# Designing a minibinder for an invasion-associated locus B family protein

A tyrosine on one of the target's strands is the landmark of this site, with several side chains of the starting binder gathered around it. The target is an invasion-associated locus B family protein from Hyphomicrobiales, and the binder is a helical minibinder of 75 residues.

Target sequence: MSHIDRYIIAFFVFLFVMSTAYADNHDNKPSWDKICETKDVNTICQISFGQNMDYGDQTVWYSRVGVVELNGEQKKLFIHAPLGVKIQSGVLYQIDDNQTNSMPYNACYNVQGCQGLLEIDDTVIQQLKDGNVIKMRFISVNGKAIDASVSLMGFTKAYNK

Starting binder sequence: SLTQEEFAYSLAARAYKQLTTPENDNNEDIISGYIFFLVAQGIPPGKATPEDRKAFRDFLRKNAERLEKLLEGEQ

Co-folded model of the target and the binder:
Amino acid sequence: MSHIDRYIIAFFVFLFVMSTAYADNHDNKPSWDKICETKDVNTICQISFGQNMDYGDQTVWYSRVGVVELNGEQKKLFIHAPLGVKIQSGVLYQIDDNQTNSMPYNACYNVQGCQGLLEIDDTVIQQLKDGNVIKMRFISVNGKAIDASVSLMGFTKAYNK
Amino acid sequence: SLTQEEFAYSLAARAYKQLTTPENDNNEDIISGYIFFLVAQGIPPGKATPEDRKAFRDFLRKNAERLEKLLEGEQ
């Protein structure tokens, strides 16, 4: 098992712990948050924004976008797409007016959706720090496009914690 | 592997099972089935309305016999 495979597995465990259906501290407005976990000699940090919907009296997240870093150096962009997306389509994303990019899904989970993970460099991190919005397009199993926009306000503050 | 339709109905069956259990109105399976229902139709979950939630529950009710058969087969 390669070092990257072990860190990807730890990343899934980390994200799974963070995939609760209830976002209690985000009553009406989600925000960028940083959460780190140290295991052995490695520290994995996730800087992310959860997109929410209302269900009755509670708010739950259905999608998440962010950056994961291993030891502050190996950086990946991740998008957690909702259930109902077409796996073969992947997800399109665009930071402001920069190039539109495609991200394939790495894994899909029965009750949590599909996750894409893409290696990025400091150029993309700087685009997130300087930017105003990251746009995403999911394609549903029925071929429908679903667009989402996430404000980058607060990304730099969360990233630098 | 499951077909797209088979997977969709398996999620609907799990949501239906939980909705027929009085204590489980906000159960994770119900919410997951609803998210799938919305996404499949091209409705962003963050823009869902109370009418969309009603439509989901109506969909489950209209398909109750099929969903109950799936639950019996899954064990």

Every structure and binding outcome here is computed rather than measured.

At the start, the binder's second helix supplies most of the interface. Its I30, I31 and Y34 lie against the landmark tyrosine, target Y55, while its F36 and V39 cover the target loop around L83 and G84. Each trial makes mutations in the template, meaning the best design so far, and is compared with it.

Trial 1. Problem: Does I30Y/P44D reduce the binder's predicted affinity for the target?

Solution: No, it raises it. In helix 2, Y30 rests on target Y55 as the isoleucine did. In the following loop, D44 keeps proline's contact with target I146 and adds a hydrogen bond to target Y62, which a proline side chain cannot make. The backbone of binder G46 also bonds to Y62. This anchoring plausibly helps, although neither mutation is tested alone. The variant becomes the template.

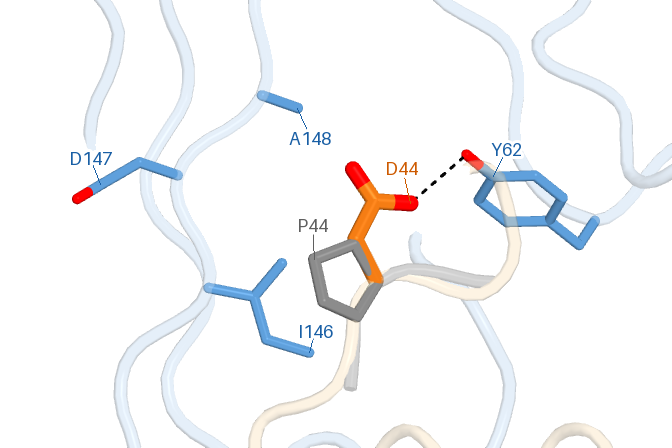
P44D beside target Y62, I146, D147 and A148, with the old side chain gray, the new one orange and target residues blue. In every panel, a dashed line is a polar contact in that particular model; the text follows the consensus of the predictions, so the two can differ.

Trial 2. Problem: What's the binding verdict on Y30F/G46K?

Solution: Unfavorable: much weaker predicted binding, in a different pose. Position 30 loses its hold on target Y55. Position 46 gives up its backbone hydrogen bond to target Y62, and the lysine only grazes target D57. The loop may need glycine's flexibility, but the missing hydroxyl at position 30 could also matter.

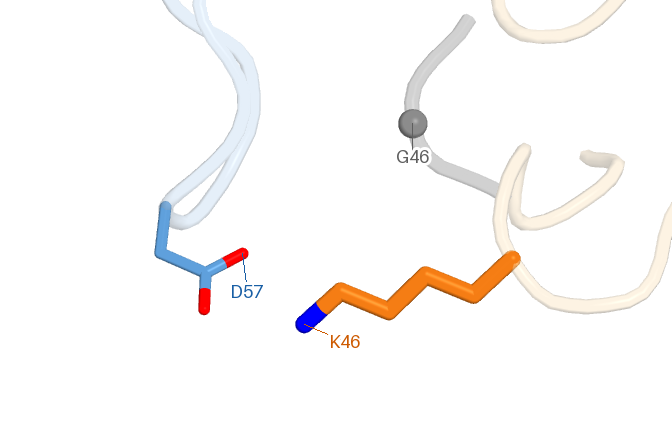
G46K near target D57, with the old binder laid onto the new pose.

Trial 3. Problem: Good or bad for binding: I31M/I43W?

Solution: Very bad, according to the prediction, which finds no reliable placement for the binder. In the template, I31 sits against target Y55 and V60, and loop residue I43 skims target I146. Flexible methionine or bulky tryptophan might disturb that fit, but there are no trustworthy new contacts to show which.

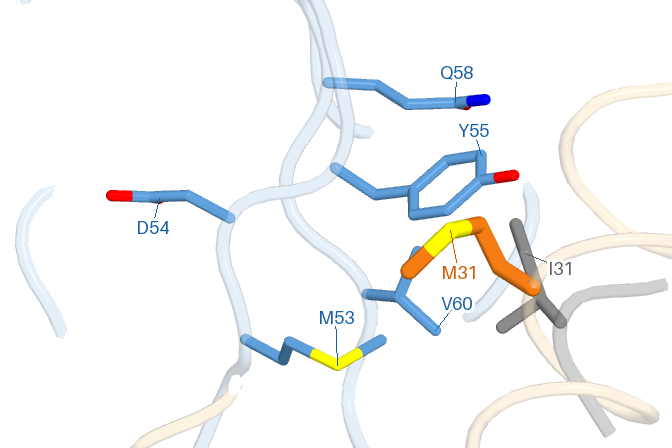
I31M overlaid on the template's pose, near target M53, Y55, Q58 and V60.

Trial 4. Problem: Does Y34K/D44N reduce the modelled affinity?

Solution: Yes, sharply, and the binder's position becomes uncertain. Y34 lay on target M53 and Y55, a largely nonpolar patch that may suit a charged lysine poorly. D44 bonded to target Y62, and neutral asparagine is generally a weaker acceptor than aspartate. Either mutation could be responsible.

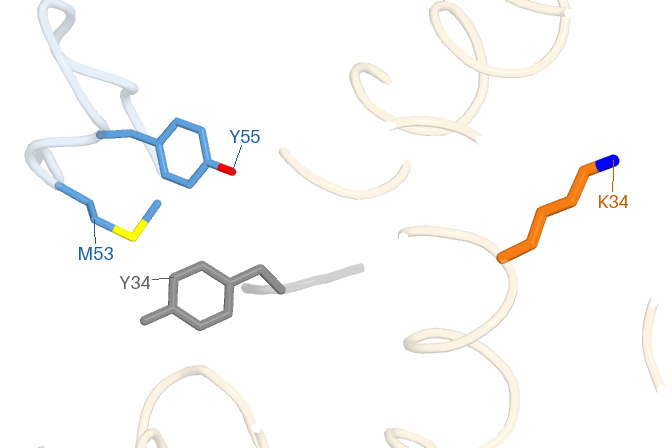
Y34K overlaid on the template's pose, beside target M53 and Y55.

Trial 5. Problem: What's the verdict on I31V/V39A?

Solution: Unfavorable: weaker computed binding. V31 retains isoleucine's contacts with target Y55 and V60. However, where V39 reached target P82, L83, G84 and I146, alanine keeps only G84. Binder D44 also slips off target I146. The lost nonpolar packing at position 39 is the likelier cause.

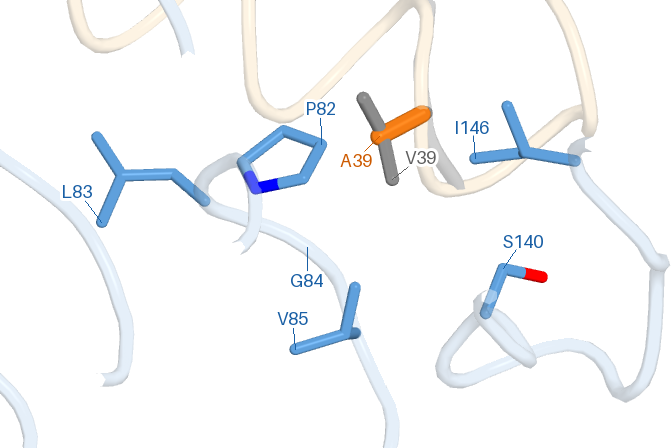
V39A among target P82, L83, G84, V85, S140 and I146.

Trial 6. Problem: Good or bad for binding: N24D/F36Y?

Solution: Good: binding is predicted to strengthen. Y36 covers target L83, G84 and V141 just as phenylalanine did, and loop position 24 has no lasting contact before or after, so these contacts do not explain the gain. Nearby, binder D25 forms backbone and side-chain hydrogen bonds to target Y55, while binder Y30 leaves that residue. A rearranged loop may be the benefit. Both mutations enter the template.

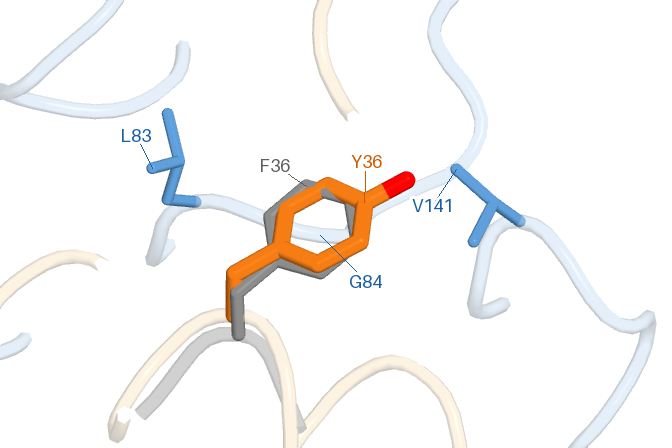
F36Y beside target L83, G84 and V141.

Trial 7. Problem: Does V39T/A40F reduce the expected affinity?

Solution: Yes, greatly. T39 stays on target P82, L83 and G84 but loses V85 and I146. The backbone of binder A40 bonded to target S140 and N142; F40 keeps only the S140 bond and leans on V141 and N142. Binder G46 also loses its bond to target Y62. A hydroxyl in a nonpolar spot, a large ring in close quarters, or both may unseat this end of helix 2.

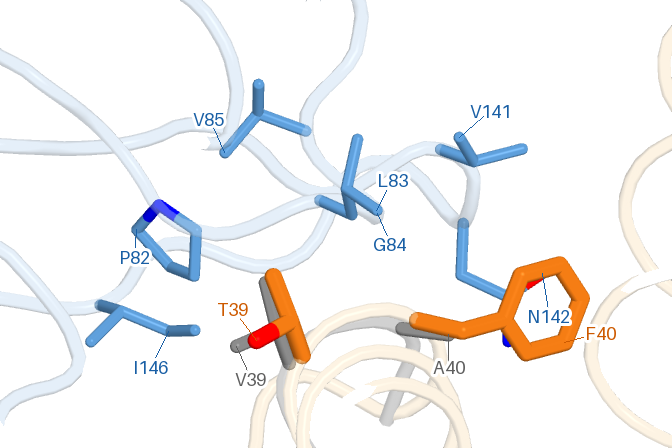
V39T/A40F with target P82 to V85, V141, N142 and I146.

Trial 8. Problem: What's the binding verdict on Y36W/L38M?

Solution: Indifferent: no real change is predicted. Tryptophan meets target L83, G84 and V141 as tyrosine did, suggesting that this surface accepts different aromatic rings. Position 38 loses only a faint touch on target M53. At target Y55, binder Y30 gains packing and a hydrogen bond while binder D25 loses its bonds, perhaps an even trade. The template stays as it is.

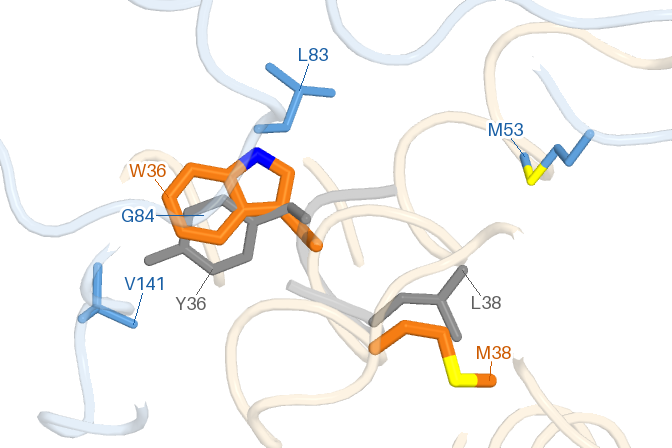
Y36W/L38M with target M53, L83, G84 and V141.

Trial 9. Problem: Good or bad for binding: Y34F/Y36L?

Solution: Bad: modelled binding weakens. F34 preserves the contacts with target M53 and Y55. L36, unlike the tyrosine, merely brushes target L83 and G84 and misses V141, and binder D25 loses its bonds to target Y55. Glycine leaves the target backbone exposed, and a flat ring probably covers it better than branched leucine does.

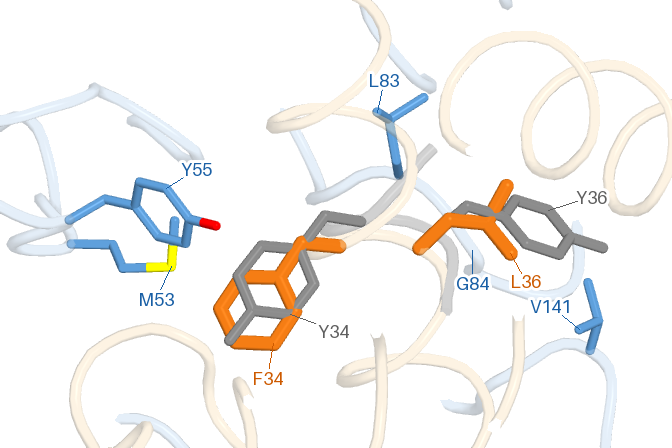
Y34F/Y36L with target M53, Y55, L83, G84 and V141.

Trial 10. Problem: Does D25L/Q41D reduce the predicted affinity?

Solution: Yes, by a wide margin, and no dependable pose emerges. Leucine cannot reproduce the side-chain hydrogen bond from D25 to target Y55. Q41 only just reached target K144. Although aspartate might seem a natural partner for that lysine, it is generally unfavorable near a helix's C-terminal end. The two effects cannot be separated here.

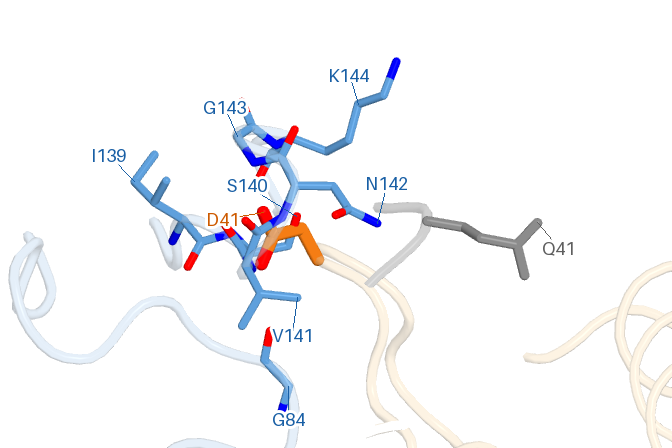
Q41D overlaid on the template's pose, near target G84 and I139 to K144.

Trial 11. Problem: What's the verdict on Y34L/L38V?

Solution: Favorable: stronger predicted binding. Both positions actually touch the target less. L34 only skims target M53 and Y55, where tyrosine was well seated, and V38 loses leucine's slight contact with M53. Meanwhile binder N27 and Y30 settle on target Y55 in place of the D25 bonds, and binder Q4 meets target V141. The smaller side chains may let their neighbors fit better. Both mutations are carried forward.

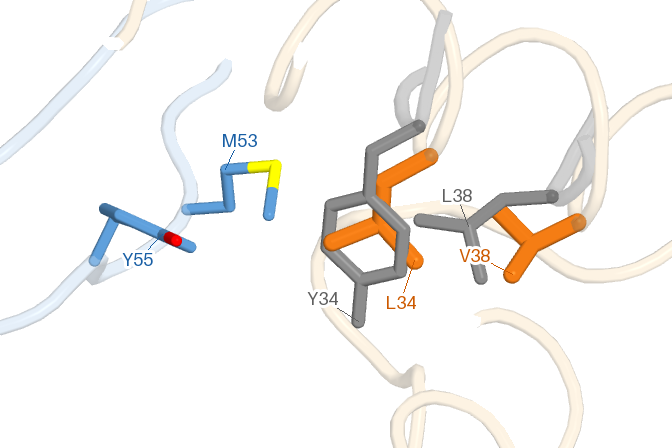
Y34L/L38V beside target M53 and Y55.

Trial 12. Problem: Good or bad for binding: Q4Y/K47E?

Solution: Very bad in the prediction, with no credible bound arrangement. In the template, Q4 of helix 1 rests on target V141, and loop residue K47 has no regular target partner. The added bulk or the charge reversal could be at fault, and the contacts do not settle it.

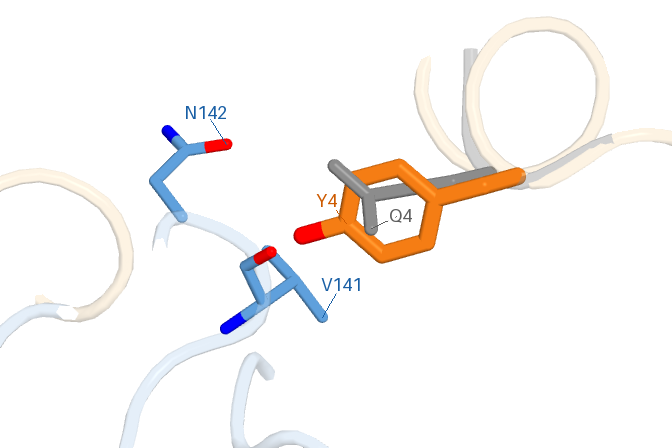
Q4Y overlaid on the template's pose, near target V141 and N142.

Trial 13. Problem: Does Q4Y/N27D reduce the computed affinity?

Solution: Yes, it reduces it. Y4 keeps target V141, adds I87 and hydrogen-bonds to the backbone of G84. D27, however, hardly reaches target Y55 and Q58, whereas asparagine lay against Y55. A charge beside that ring may cost more than Y4 gains. Since Y4 can be accommodated here, suspicion in the previous trial shifts toward K47E.

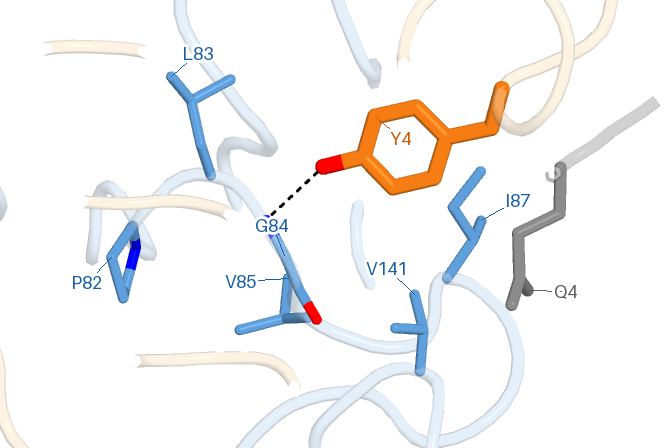
Q4Y near target G84, I87 and V141, with the old binder laid onto the new pose.

Trial 14. Problem: What's the binding verdict on L11I/R14K?

Solution: Indifferent: expected binding is about the same. Both original residues, in helix 1, lightly touched target V111. Now I11 grazes target N110, and K14 makes no consistent contact. Conservative mutations at this rim seem to matter little, and neither is kept.

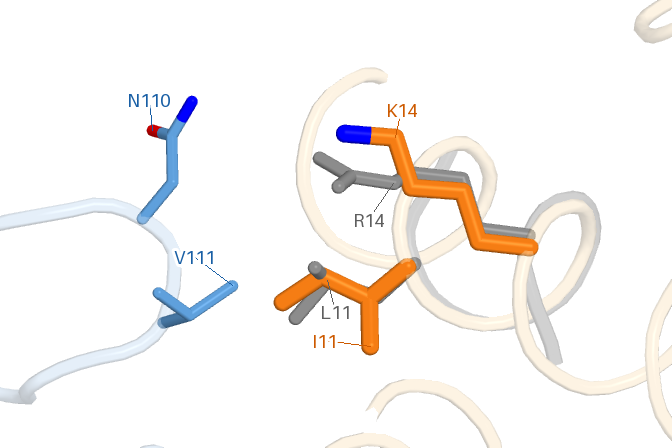
L11I/R14K near target N110 and V111.

Trial 15. Problem: Good or bad for binding: Y36A/Q41N?

Solution: Bad: predicted affinity falls. A36 retains target L83 but loses G84 and V141. Position 41 remains peripheral, brushing target N142 as well as K144, and binder N27 exchanges its packing on target Y55 for a hydrogen bond to Q58. As with leucine at position 36, the missing ring is the probable cause.

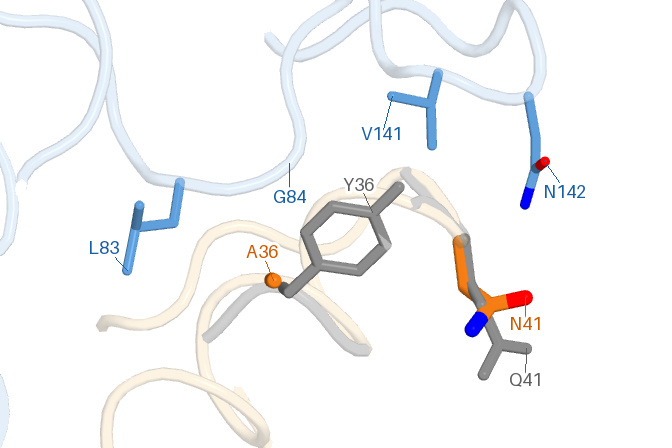
Y36A/Q41N with target L83, G84, V141 and N142.

Trial 16. Problem: Does I43L/R53S reduce the modelled affinity?

Solution: Yes, it does. L43 makes the same glancing contact with target I146 as isoleucine. R53 reached from helix 3 to hydrogen-bond with the backbone of target D54, while serine finds no stable partner. It is presumably too short, though an effect of L43 on the loop cannot be excluded.

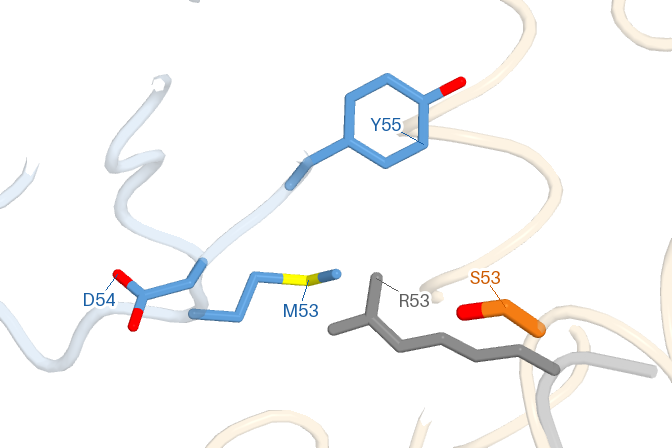
R53S near target M53, D54 and Y55.

Trial 17. Problem: What's the verdict on I31V/S32T?

Solution: Indifferent: no real change in predicted binding. V31 again holds target Y55 and V60. T32 sits against target V111, where serine only skimmed V111 and L83. The apparent tolerance of valine supports V39A as the main liability in trial 5. The template is unchanged.

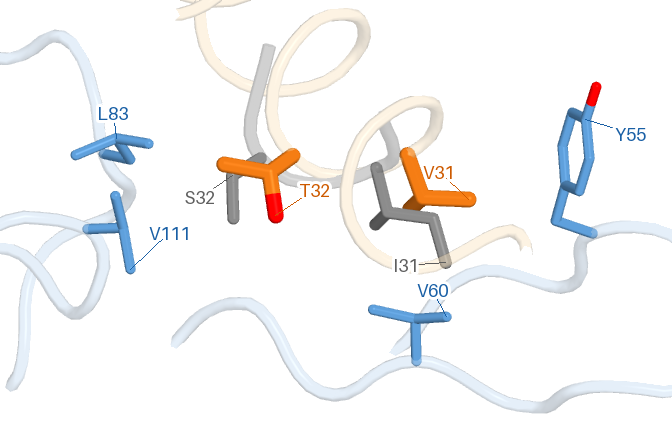
I31V/S32T with target Y55, V60, L83 and V111.

The best design is the template from trial 11, which carries N24D/I30Y/Y34L/F36Y/L38V/P44D. It is predicted to bind far better than the starting binder, and its interface is modelled with confidence.

Final binder sequence: SLTQEEFAYSLAARAYKQLTTPEDDNNEDYISGLIYFVVAQGIDPGKATPEDRKAFRDFLRKNAERLEKLLEGEQ

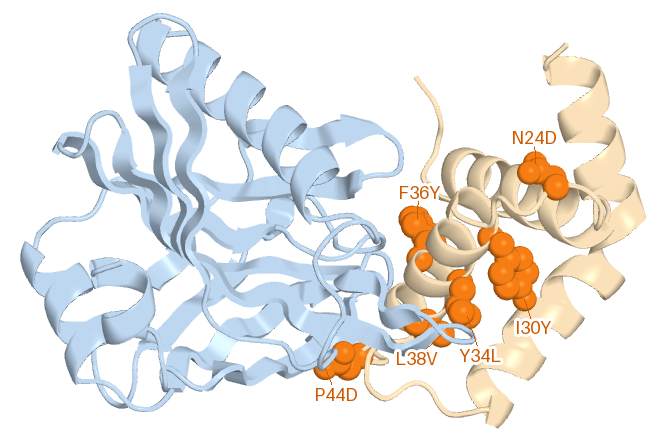
The whole final complex, with the target pale blue, the binder pale orange and side chains that differ from the start as orange spheres.

The predictions favor a binder whose second helix presents a mostly nonpolar face. That means an aromatic ring at position 36 over target L83, G84 and V141, valine at 39 between the target's P82 to G84 loop and I146, and a small alanine at 40 whose backbone bonds to target S140 and N142. Binder I35, never varied, lies on target M53, Y62 and L83. Target Y55 is surrounded by binder N27, Y30 and isoleucine or valine at 31, with leucine at 34 and valine at 38 favored as a pair. Polar anchors complete the interface: binder D44 and the G46 backbone bond to target Y62, and the long R53 reaches the backbone of target D54.

Because mutations came in pairs, the cautions are inferences. The predictions argue against removing the ring at binder position 36, making 39 smaller or polar, enlarging 40 or 46, shortening 53, and placing a charge at 27 or 34 beside target Y55.